Nanobody variants against a SnoaL-like domain-containing protein

The starting design is a nanobody (VHH) of 118 residues that sits against a SnoaL-like domain-containing protein mainly through CDR3, with CDR1 and CDR2 alongside. Nothing here comes from experiment: the structures and the effects on binding are all predictions.

Target sequence: MELKDIANTLVDACRTQGETELLANHYHPDAVSVEAADYSGMGRETTGVEGIRGKHAWWNDTFEVHGGDVQGPFLHGNDRFAVIFKIECTEKATGERMDMTEVAIYTVADGKIVREEFFGTG

Starting nanobody sequence: EVQLVESGGGVVQPGGSLRLSCAASGFQFSKYPMAWYRQAAGIERELIASILPDGETQYVDSVKGRFTISRDNSENTMYLQMNSLRAEDTGLYYCARLQLQRVRFRYWGQGTLVTVSS

In silico complex, binder last:
């Protein structure tokens, strides 16, 4: 799968809540996720698609998403693309509301996503 | 309302031990990363130990091997076992609820004082 196809697949999945199939079909098992800051106290990195799946599950259990936007993909060379996410959400436990903008850079190797790195105000 | 209440601080001699507790309420404790921070006089709070919902831990080098963070999700309580205490461990110790990703909704307790002196 070429870069453009993977990039479009990712953007479409994010717009249609198709992240489960995205992780199953288009992420390398050893993919690395890098947060914009050390939010968890364990460092910025999560290694492995199963860990990334766990982060998605936690997010969905913890936050209610009200809306947002997905801009991109923005292709770079043969192996990277960026996406801009806007997310409007509320933490379920506290009712704390947040609007955020997050840039993600994805690295592709062998037709699979091997790295995602997030940038934002944190 | 998120509430975190630290306890277990006190005065101890160098080489001594203390066990700190953090009682948590107002959220699903078992779902959140938790941490201990400490603050010496005139210095910003520093992260010293952290623990994920699944029990994975991380420590800064200055406490590694001496301090053990743990959690009891059934009791909504986090602990810090502090052994081989040193004078530089003196400070206010804060319990913190962290986030797994994306957001910095960080909540603090009031702190418990640990004094290591001869």
């Amino acid at each position: 799968m070429e870069l453009k196809d993977i990039a479009n697949t990712l953007v479409d999945a994010c717009r249609t809540q198709g992240e489960t199939e995205l992780l199953a079909n288009h992420y390398h098992p050893d993919a690395v996720s890098v947060e914009a800051a050390d939010y968890s106290g364990m460092g910025r990195e999560t290694t492995g698609v199963e860990g990334i799946r766990g982060k998605h599950a936690w997010w969905n259990d913890t936050f209610e998403v009200h809306g947002g936007d997905v801009q991109g993909p923005f292709l770079h060379g043969n192996d990277r693309f960026a996406v801009i996410f806007k997310i409007e959400c509320t933490e379920k436990a506290t009712g704390e509301r947040m609007d955020m903008t997050e840039v993600a850079i994805y690295t592709v190797a062998d037709g699979k996503i091997v790295r995602e790195e997030f940038f934002g105000t944190g | 309302e998120v509430q975190l209440v630290e306890s277990g601080g006190g005065v101890v001699q160098p080489g001594g031990s203390l066990r700190l507790s953090c009682a948590a309420s107002g959220f699903q404790f078992s779902k959140y990363p938790m941490a201990w921070y400490r603050q010496a006089a005139g210095i910003e709070r520093e992260l010293i130990a952290s623990i994920l919902p699944d029990g994975e831990t991380q420590y800064v080098d200055s406490v590694k091997g001496r301090f053990t963070i743990s959690r009891d999700n059934s009791e909504n309580t986090m602990y810090l076992q502090m052994n081989s205490l040193r004078a530089e461990d003196t400070g206010l110790y804060y319990c913190a609820r962290l986030q797994l990703q994306r957001v910095r909704f960080r909540y603090w307790g009031q702190g418990t004082l640990v004094t290591v002196s001869s």

Residues are numbered sequentially along each chain, without an antibody scheme. CDR3 lies across the target helix bearing Lys55, Trp58 and Trp59, and reaches target strand residues including Phe63, Glu91, Met98 and Glu102. CDR1 meets the same helix, while CDR2 covers Gly41 and Met42 in a target loop. Each step makes one substitution in the reference, the best design so far, which at first is the starting design.

Step 1 puts glycine in place of Leu100 in CDR3, and computed binding goes down sharply. The leucine rests against Lys55 and Trp58 of the target helix, whereas the glycine variant cannot be placed reliably on the target. Losing that nonpolar cover, along with loosening the loop, is the likely cause.

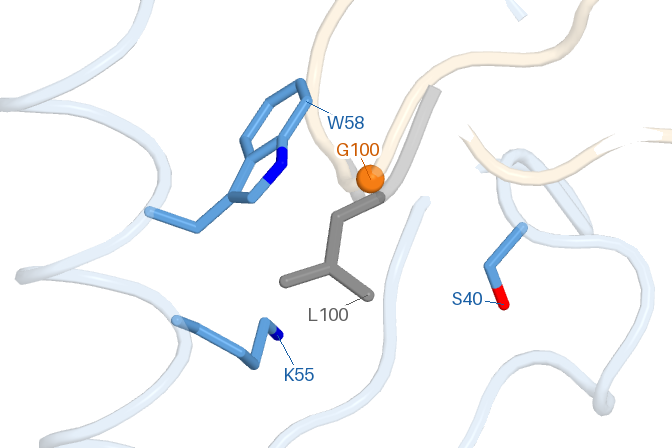
Glycine (orange) in place of the binder's Leu100 (gray), with target residues Ser40, Lys55 and Trp58 in blue. These views use one predicted model apiece and draw its polar contacts as dashes; the text follows the consensus of the predictions, so the two can differ.

In step 2, methionine in place of Glu56 in CDR2 underperforms in silico. Both side chains touch the target's Met42, so the local contacts do not explain the drop. Over in CDR3, Phe105 loses contact with the target's Phe63 and Glu91, which may reflect a shift in how the nanobody sits.

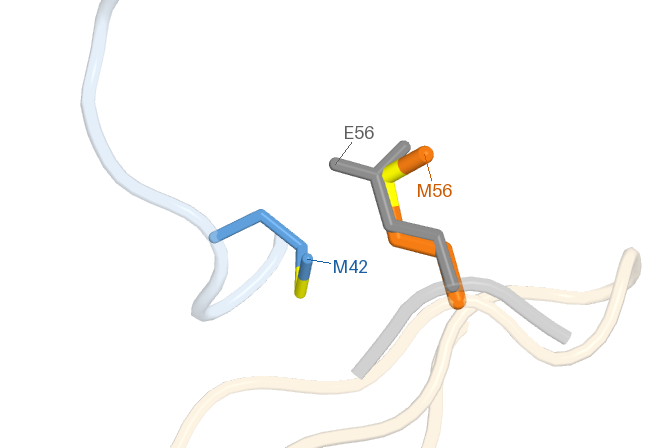
Methionine in place of the binder's Glu56, beside the target's Met42.

With asparagine in place of Ser50 in CDR2, step 3 underperforms in silico by a wide margin. The serine sits against the target's Gly41 and hydrogen-bonds to its backbone, while the variant has no dependable binding pose. Asparagine can also form hydrogen bonds, but it is probably too large for so close an approach to the main chain.

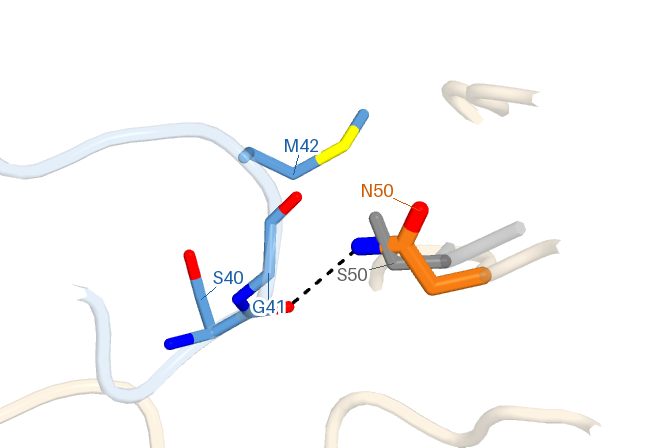
Asparagine in place of the binder's Ser50, with target residues Ser40, Gly41 and Met42.

Step 4 tries glycine in place of Leu98 in CDR3, and computed binding goes down steeply. The leucine leans on Ser40 in the target loop, and without it the arrangement of the complex becomes uncertain. The side chain may both cover this loop and brace CDR3.

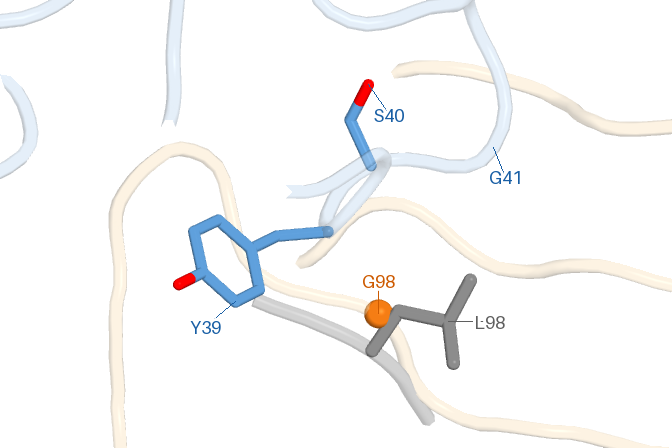
Glycine in place of the binder's Leu98, with target residues Tyr39, Ser40 and Gly41.

Step 5, tyrosine in place of Gln101 in CDR3, outperforms the starting design in silico and becomes the reference. The glutamine contacts the target's Glu35, Lys55, Trp58 and Trp59 and hydrogen-bonds to the backbone of that lysine. Tyrosine gives up the bond, keeps these neighbours and also reaches the target's His56. A larger, less polar side chain plausibly suits this tryptophan-lined patch. Nearby, the binder's Arg102 and Val103 gain contact with the target's Ile87 and Trp59, respectively, although some contacts lapse, including a hydrogen bond from the binder's Gln99 to the target's Glu91.

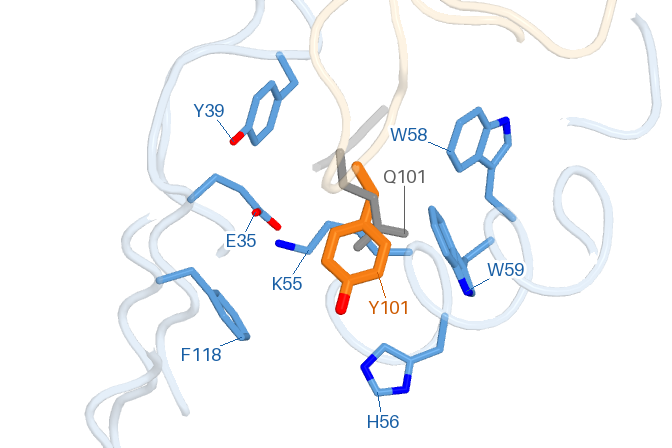
Tyrosine in place of the binder's Gln101, among target residues including Glu35, Lys55, His56, Trp58 and Trp59.

Leucine in place of Val103 in CDR3, step 6, sends computed binding far down. The valine nestles among the target's Trp59, Phe63, Met98 and Met100, but the leucine variant finds no convincing fit. Both residues are hydrophobic, which suggests that this pocket is selective for size and shape.

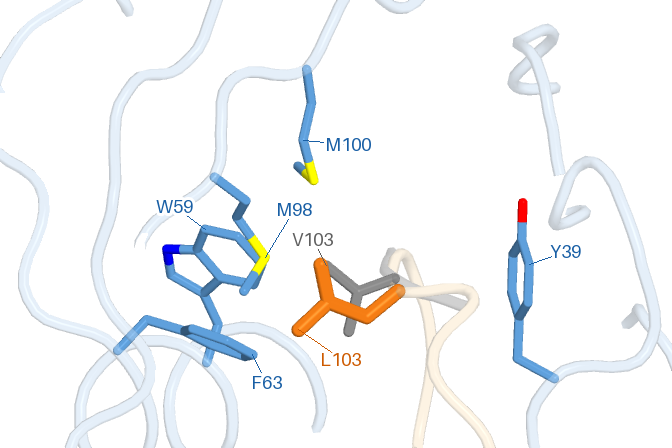
Leucine in place of the binder's Val103, with target residues Tyr39, Trp59, Phe63, Met98 and Met100.

Step 7 has valine in place of Gln99 in CDR3 and underperforms in silico. Either residue touches the target's Trp58 and forms a main-chain hydrogen bond with its Ser40. The binder's Tyr32 and Leu100 even regain contacts with the helix, so the contacts do not account for the result. Valine's short, beta-branched shape may be a poor match here.

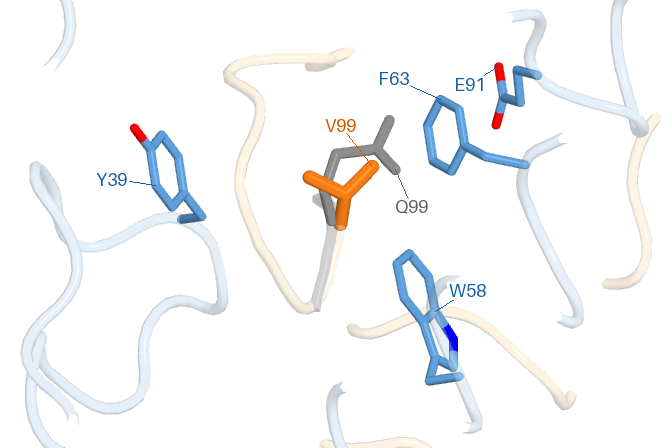
Valine in place of the binder's Gln99, with target residues Tyr39, Trp58, Phe63 and Glu91.

In step 8, with alanine in place of Arg102 in CDR3, computed binding goes down heavily. The arginine runs along the target's Trp59, Ile87 and Met100 and forms a salt bridge with its Glu102. Alanine offers neither the reach nor the charge, and no trustworthy pose emerges. Both losses probably matter, though this step cannot separate them.

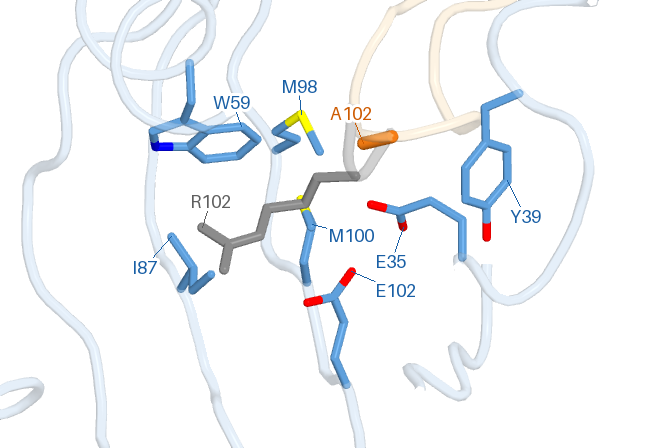
Alanine in place of the binder's Arg102, among target residues including Trp59, Ile87, Met100 and Glu102.

Step 9 puts tyrosine in place of Arg97 at the base of CDR3, and the variant greatly underperforms in silico. The arginine forms a salt bridge with the target's Glu91, whereas with tyrosine the nanobody's placement is in doubt. A neutral ring cannot replace the charge pairing and may also crowd the base of the loop.

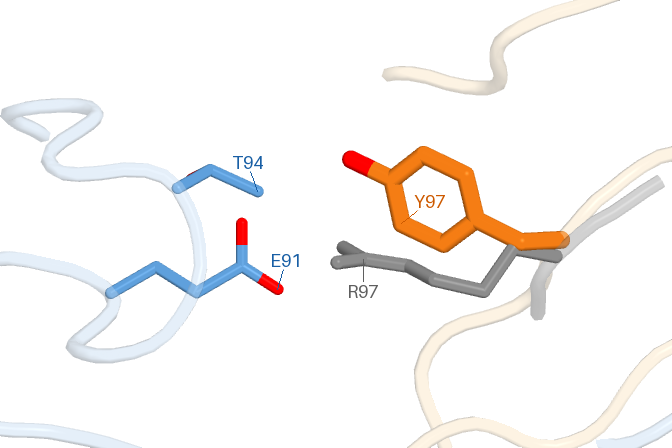
Tyrosine in place of the binder's Arg97, with target residues Glu91 and Thr94.

With valine in place of Leu52 in CDR2, step 10, computed binding goes down. Valine still touches the target's Met42, as leucine does, but the binder's framework residue Leu47 comes away from the target's Gly41. The shorter side chain may change how this face settles on the target loop.

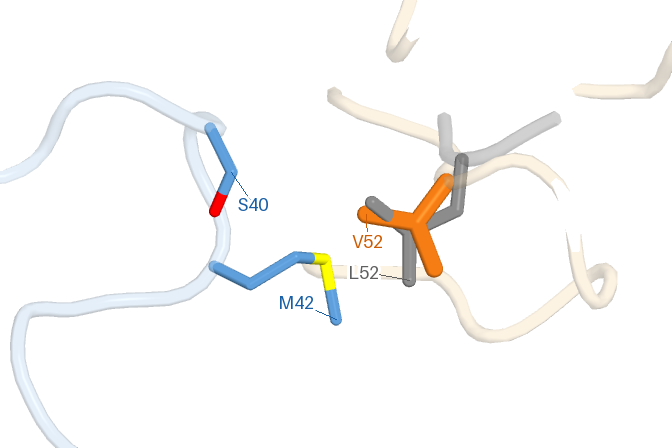
Valine in place of the binder's Leu52, with target residues Ser40 and Met42.

Step 11, serine in place of Tyr32 in CDR1, underperforms severely in silico. The tyrosine lies against the target's Trp58 and hydrogen-bonds to its Glu91, while the variant has no well-defined position on the target. Serine keeps a hydroxyl but lacks the ring, so it is presumably too short to do either job.

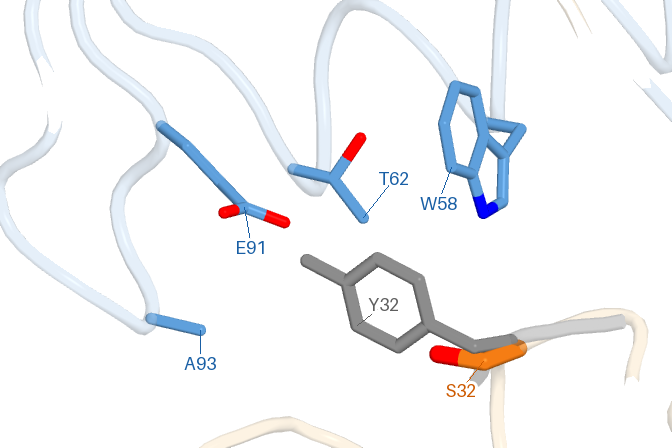
Serine in place of the binder's Tyr32, overlaid on the reference pose, with target residues Trp58, Thr62, Glu91 and Ala93.

Step 12 repeats glycine in place of Leu98, now in the binder carrying Tyr101, and computed binding again goes far down. This time a pose is available, in which the leucine's contact with the target's Ser40 is gone and glycine only grazes its Tyr39. The binder's Gln99 gains a main-chain hydrogen bond to that tyrosine, but Val103 loses the target's Met100, suggesting that the disturbance spreads along CDR3.

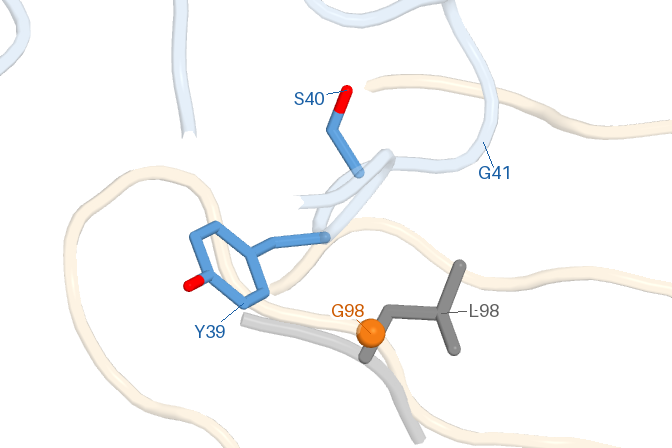
Glycine in place of the binder's Leu98, beside the target's Tyr39, Ser40 and Gly41.

In step 13, methionine in place of Gln99 in CDR3 sends computed binding up, and it joins Tyr101 in the reference. Methionine keeps the main-chain bond to the target's Ser40 and the contact with its Trp58, and extends to its Phe63. The binder's Tyr32 also regains the target's Thr62. Taken with the valine result, this suggests that a nonpolar side chain helps here if it is long and flexible enough to lie along the aromatic rings.

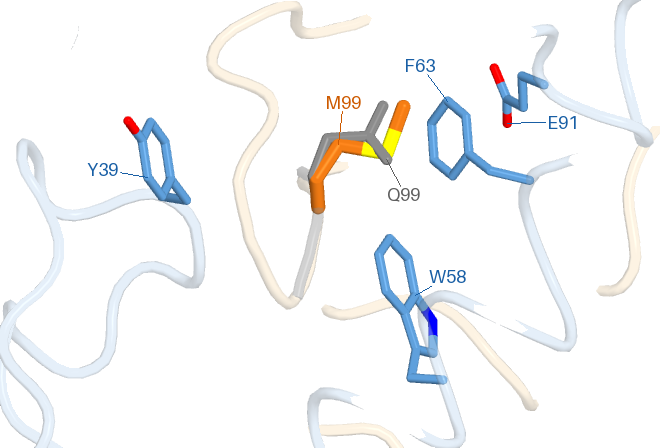
Methionine in place of the binder's Gln99, with target residues Tyr39, Trp58, Phe63 and Glu91.

Lysine in place of Gln58 in CDR2, step 14, outperforms the reference in silico and is carried forward. Both residues rest on the target's Met42, and the visible changes lie elsewhere. The binder's Arg106 trades a hydrogen bond to the backbone of the target's Asp38 for a salt bridge with the target's Glu96, while the binder's Met99 leaves the target's Phe63. Added positive charge may suit this acidic target, but the lysine forms no salt bridge itself, so the cause is uncertain.

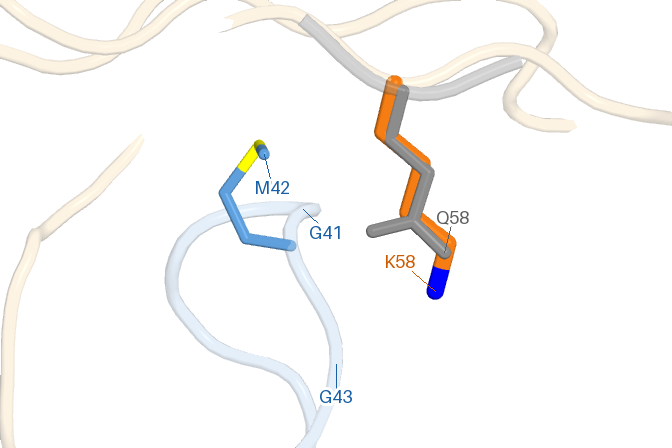
Lysine in place of the binder's Gln58, with target residues Gly41, Met42 and Gly43.

Step 15 puts methionine in place of Arg106 in CDR3, and computed binding goes down. The salt bridge to the target's Glu96 disappears, and methionine finds no lasting partner. The binder's Met99 and Phe105 pick up contacts with the target's Phe63 and Glu96, respectively, but these apparently do not make up for the charge pair.

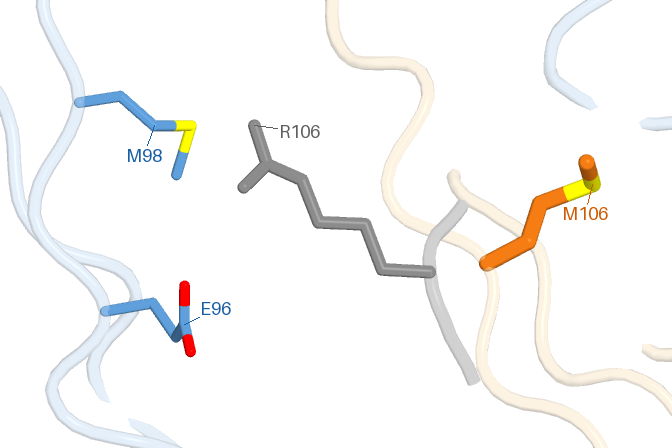
Methionine in place of the binder's Arg106, with target residues Glu96 and Met98.

With isoleucine in place of Tyr101 in CDR3, step 16 leaves computed binding about level, and the reference keeps tyrosine. Isoleucine retains the target's Glu35, Lys55, Trp58 and Trp59 but misses its His56, and the binder's Tyr107 loses the target's Thr94. The gain in step 5 therefore probably owes more to nonpolar bulk than to the ring or its extra reach.

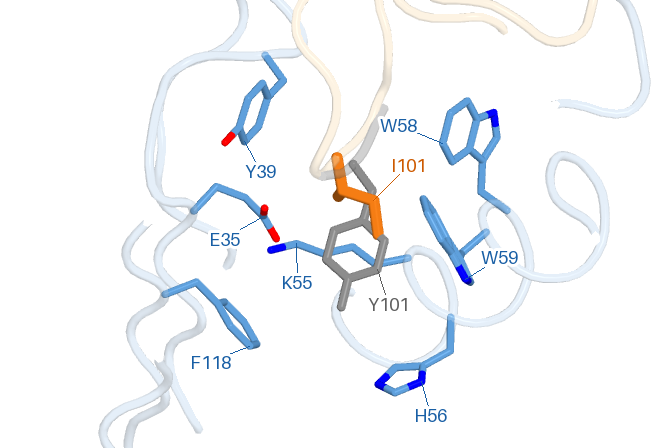
Isoleucine in place of the binder's Tyr101, among target residues including Glu35, Lys55, His56, Trp58 and Trp59.

Step 17 tries glycine in place of Leu98 in the current reference, and once more it underperforms in silico by a wide margin. Contact with the target's Ser40 gives way to a faint brush with its Tyr39. The binder's Lys58 and Met99 gain hydrogen bonds to the target loop's backbone, but its Arg106 and Tyr107 let go of the target's Glu96 and Thr94. The same outcome in three backgrounds supports a role for the leucine in holding CDR3 in shape.

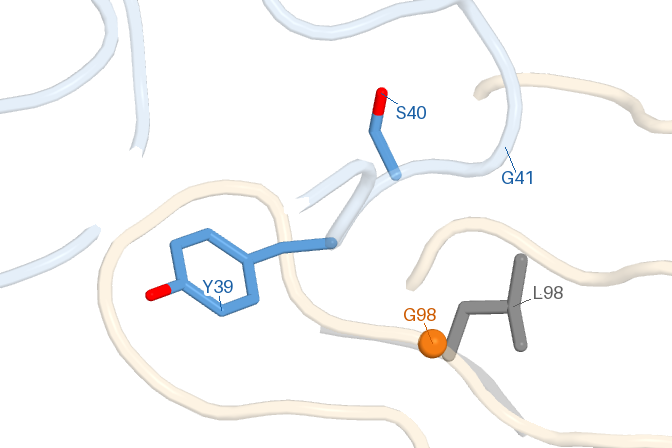
Glycine in place of the binder's Leu98, shown with the target's Tyr39, Ser40 and Gly41.

The best design overall is that of step 14, with lysine in place of Gln58, methionine in place of Gln99 and tyrosine in place of Gln101. It far outperforms the starting design in silico.

Final nanobody sequence: EVQLVESGGGVVQPGGSLRLSCAASGFQFSKYPMAWYRQAAGIERELIASILPDGETKYVDSVKGRFTISRDNSENTMYLQMNSLRAEDTGLYYCARLMLYRVRFRYWGQGTLVTVSS

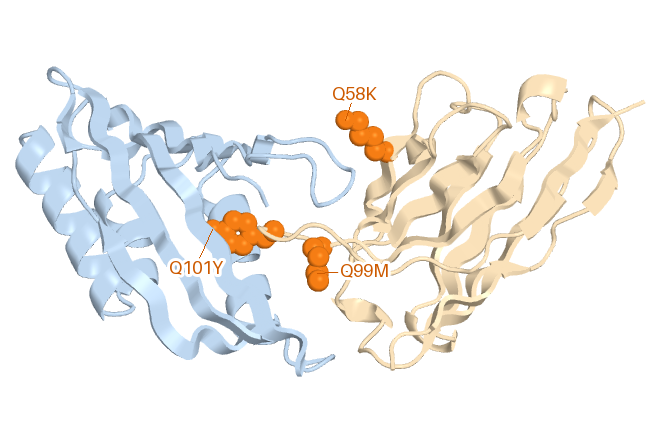
The whole final complex, with the target in pale blue, the binder in pale orange and its substituted side chains Lys58, Met99 and Tyr101 as orange spheres.

Against this target, the predictions favor a binder whose CDR3 lays well-fitted nonpolar side chains over the helix tryptophans and the neighbouring loop and strands. On the binder, that means leucines at 98 and 100, a long, flexible methionine at 99, a bulky tyrosine or isoleucine at 101 and a compact valine at 103. Around this core, they favor the binder's Arg97, Arg102 and Arg106 pairing with the target's Glu91, Glu102 and Glu96, respectively, and the binder's Tyr32 spanning the target's Trp58 and Glu91. In CDR2, they favor a small Ser50 against the target loop's backbone, with Leu52, Glu56 and Lys58 around the target's Met42.

The changes to avoid in the binder, as modelled, are glycine at 98 or 100, neutral residues in place of those arginines, and shorter side chains at 32, 52 or 99. Added size or hydrophobicity does not help everywhere either: asparagine at 50, methionine at 56 and leucine at 103 all lower computed binding.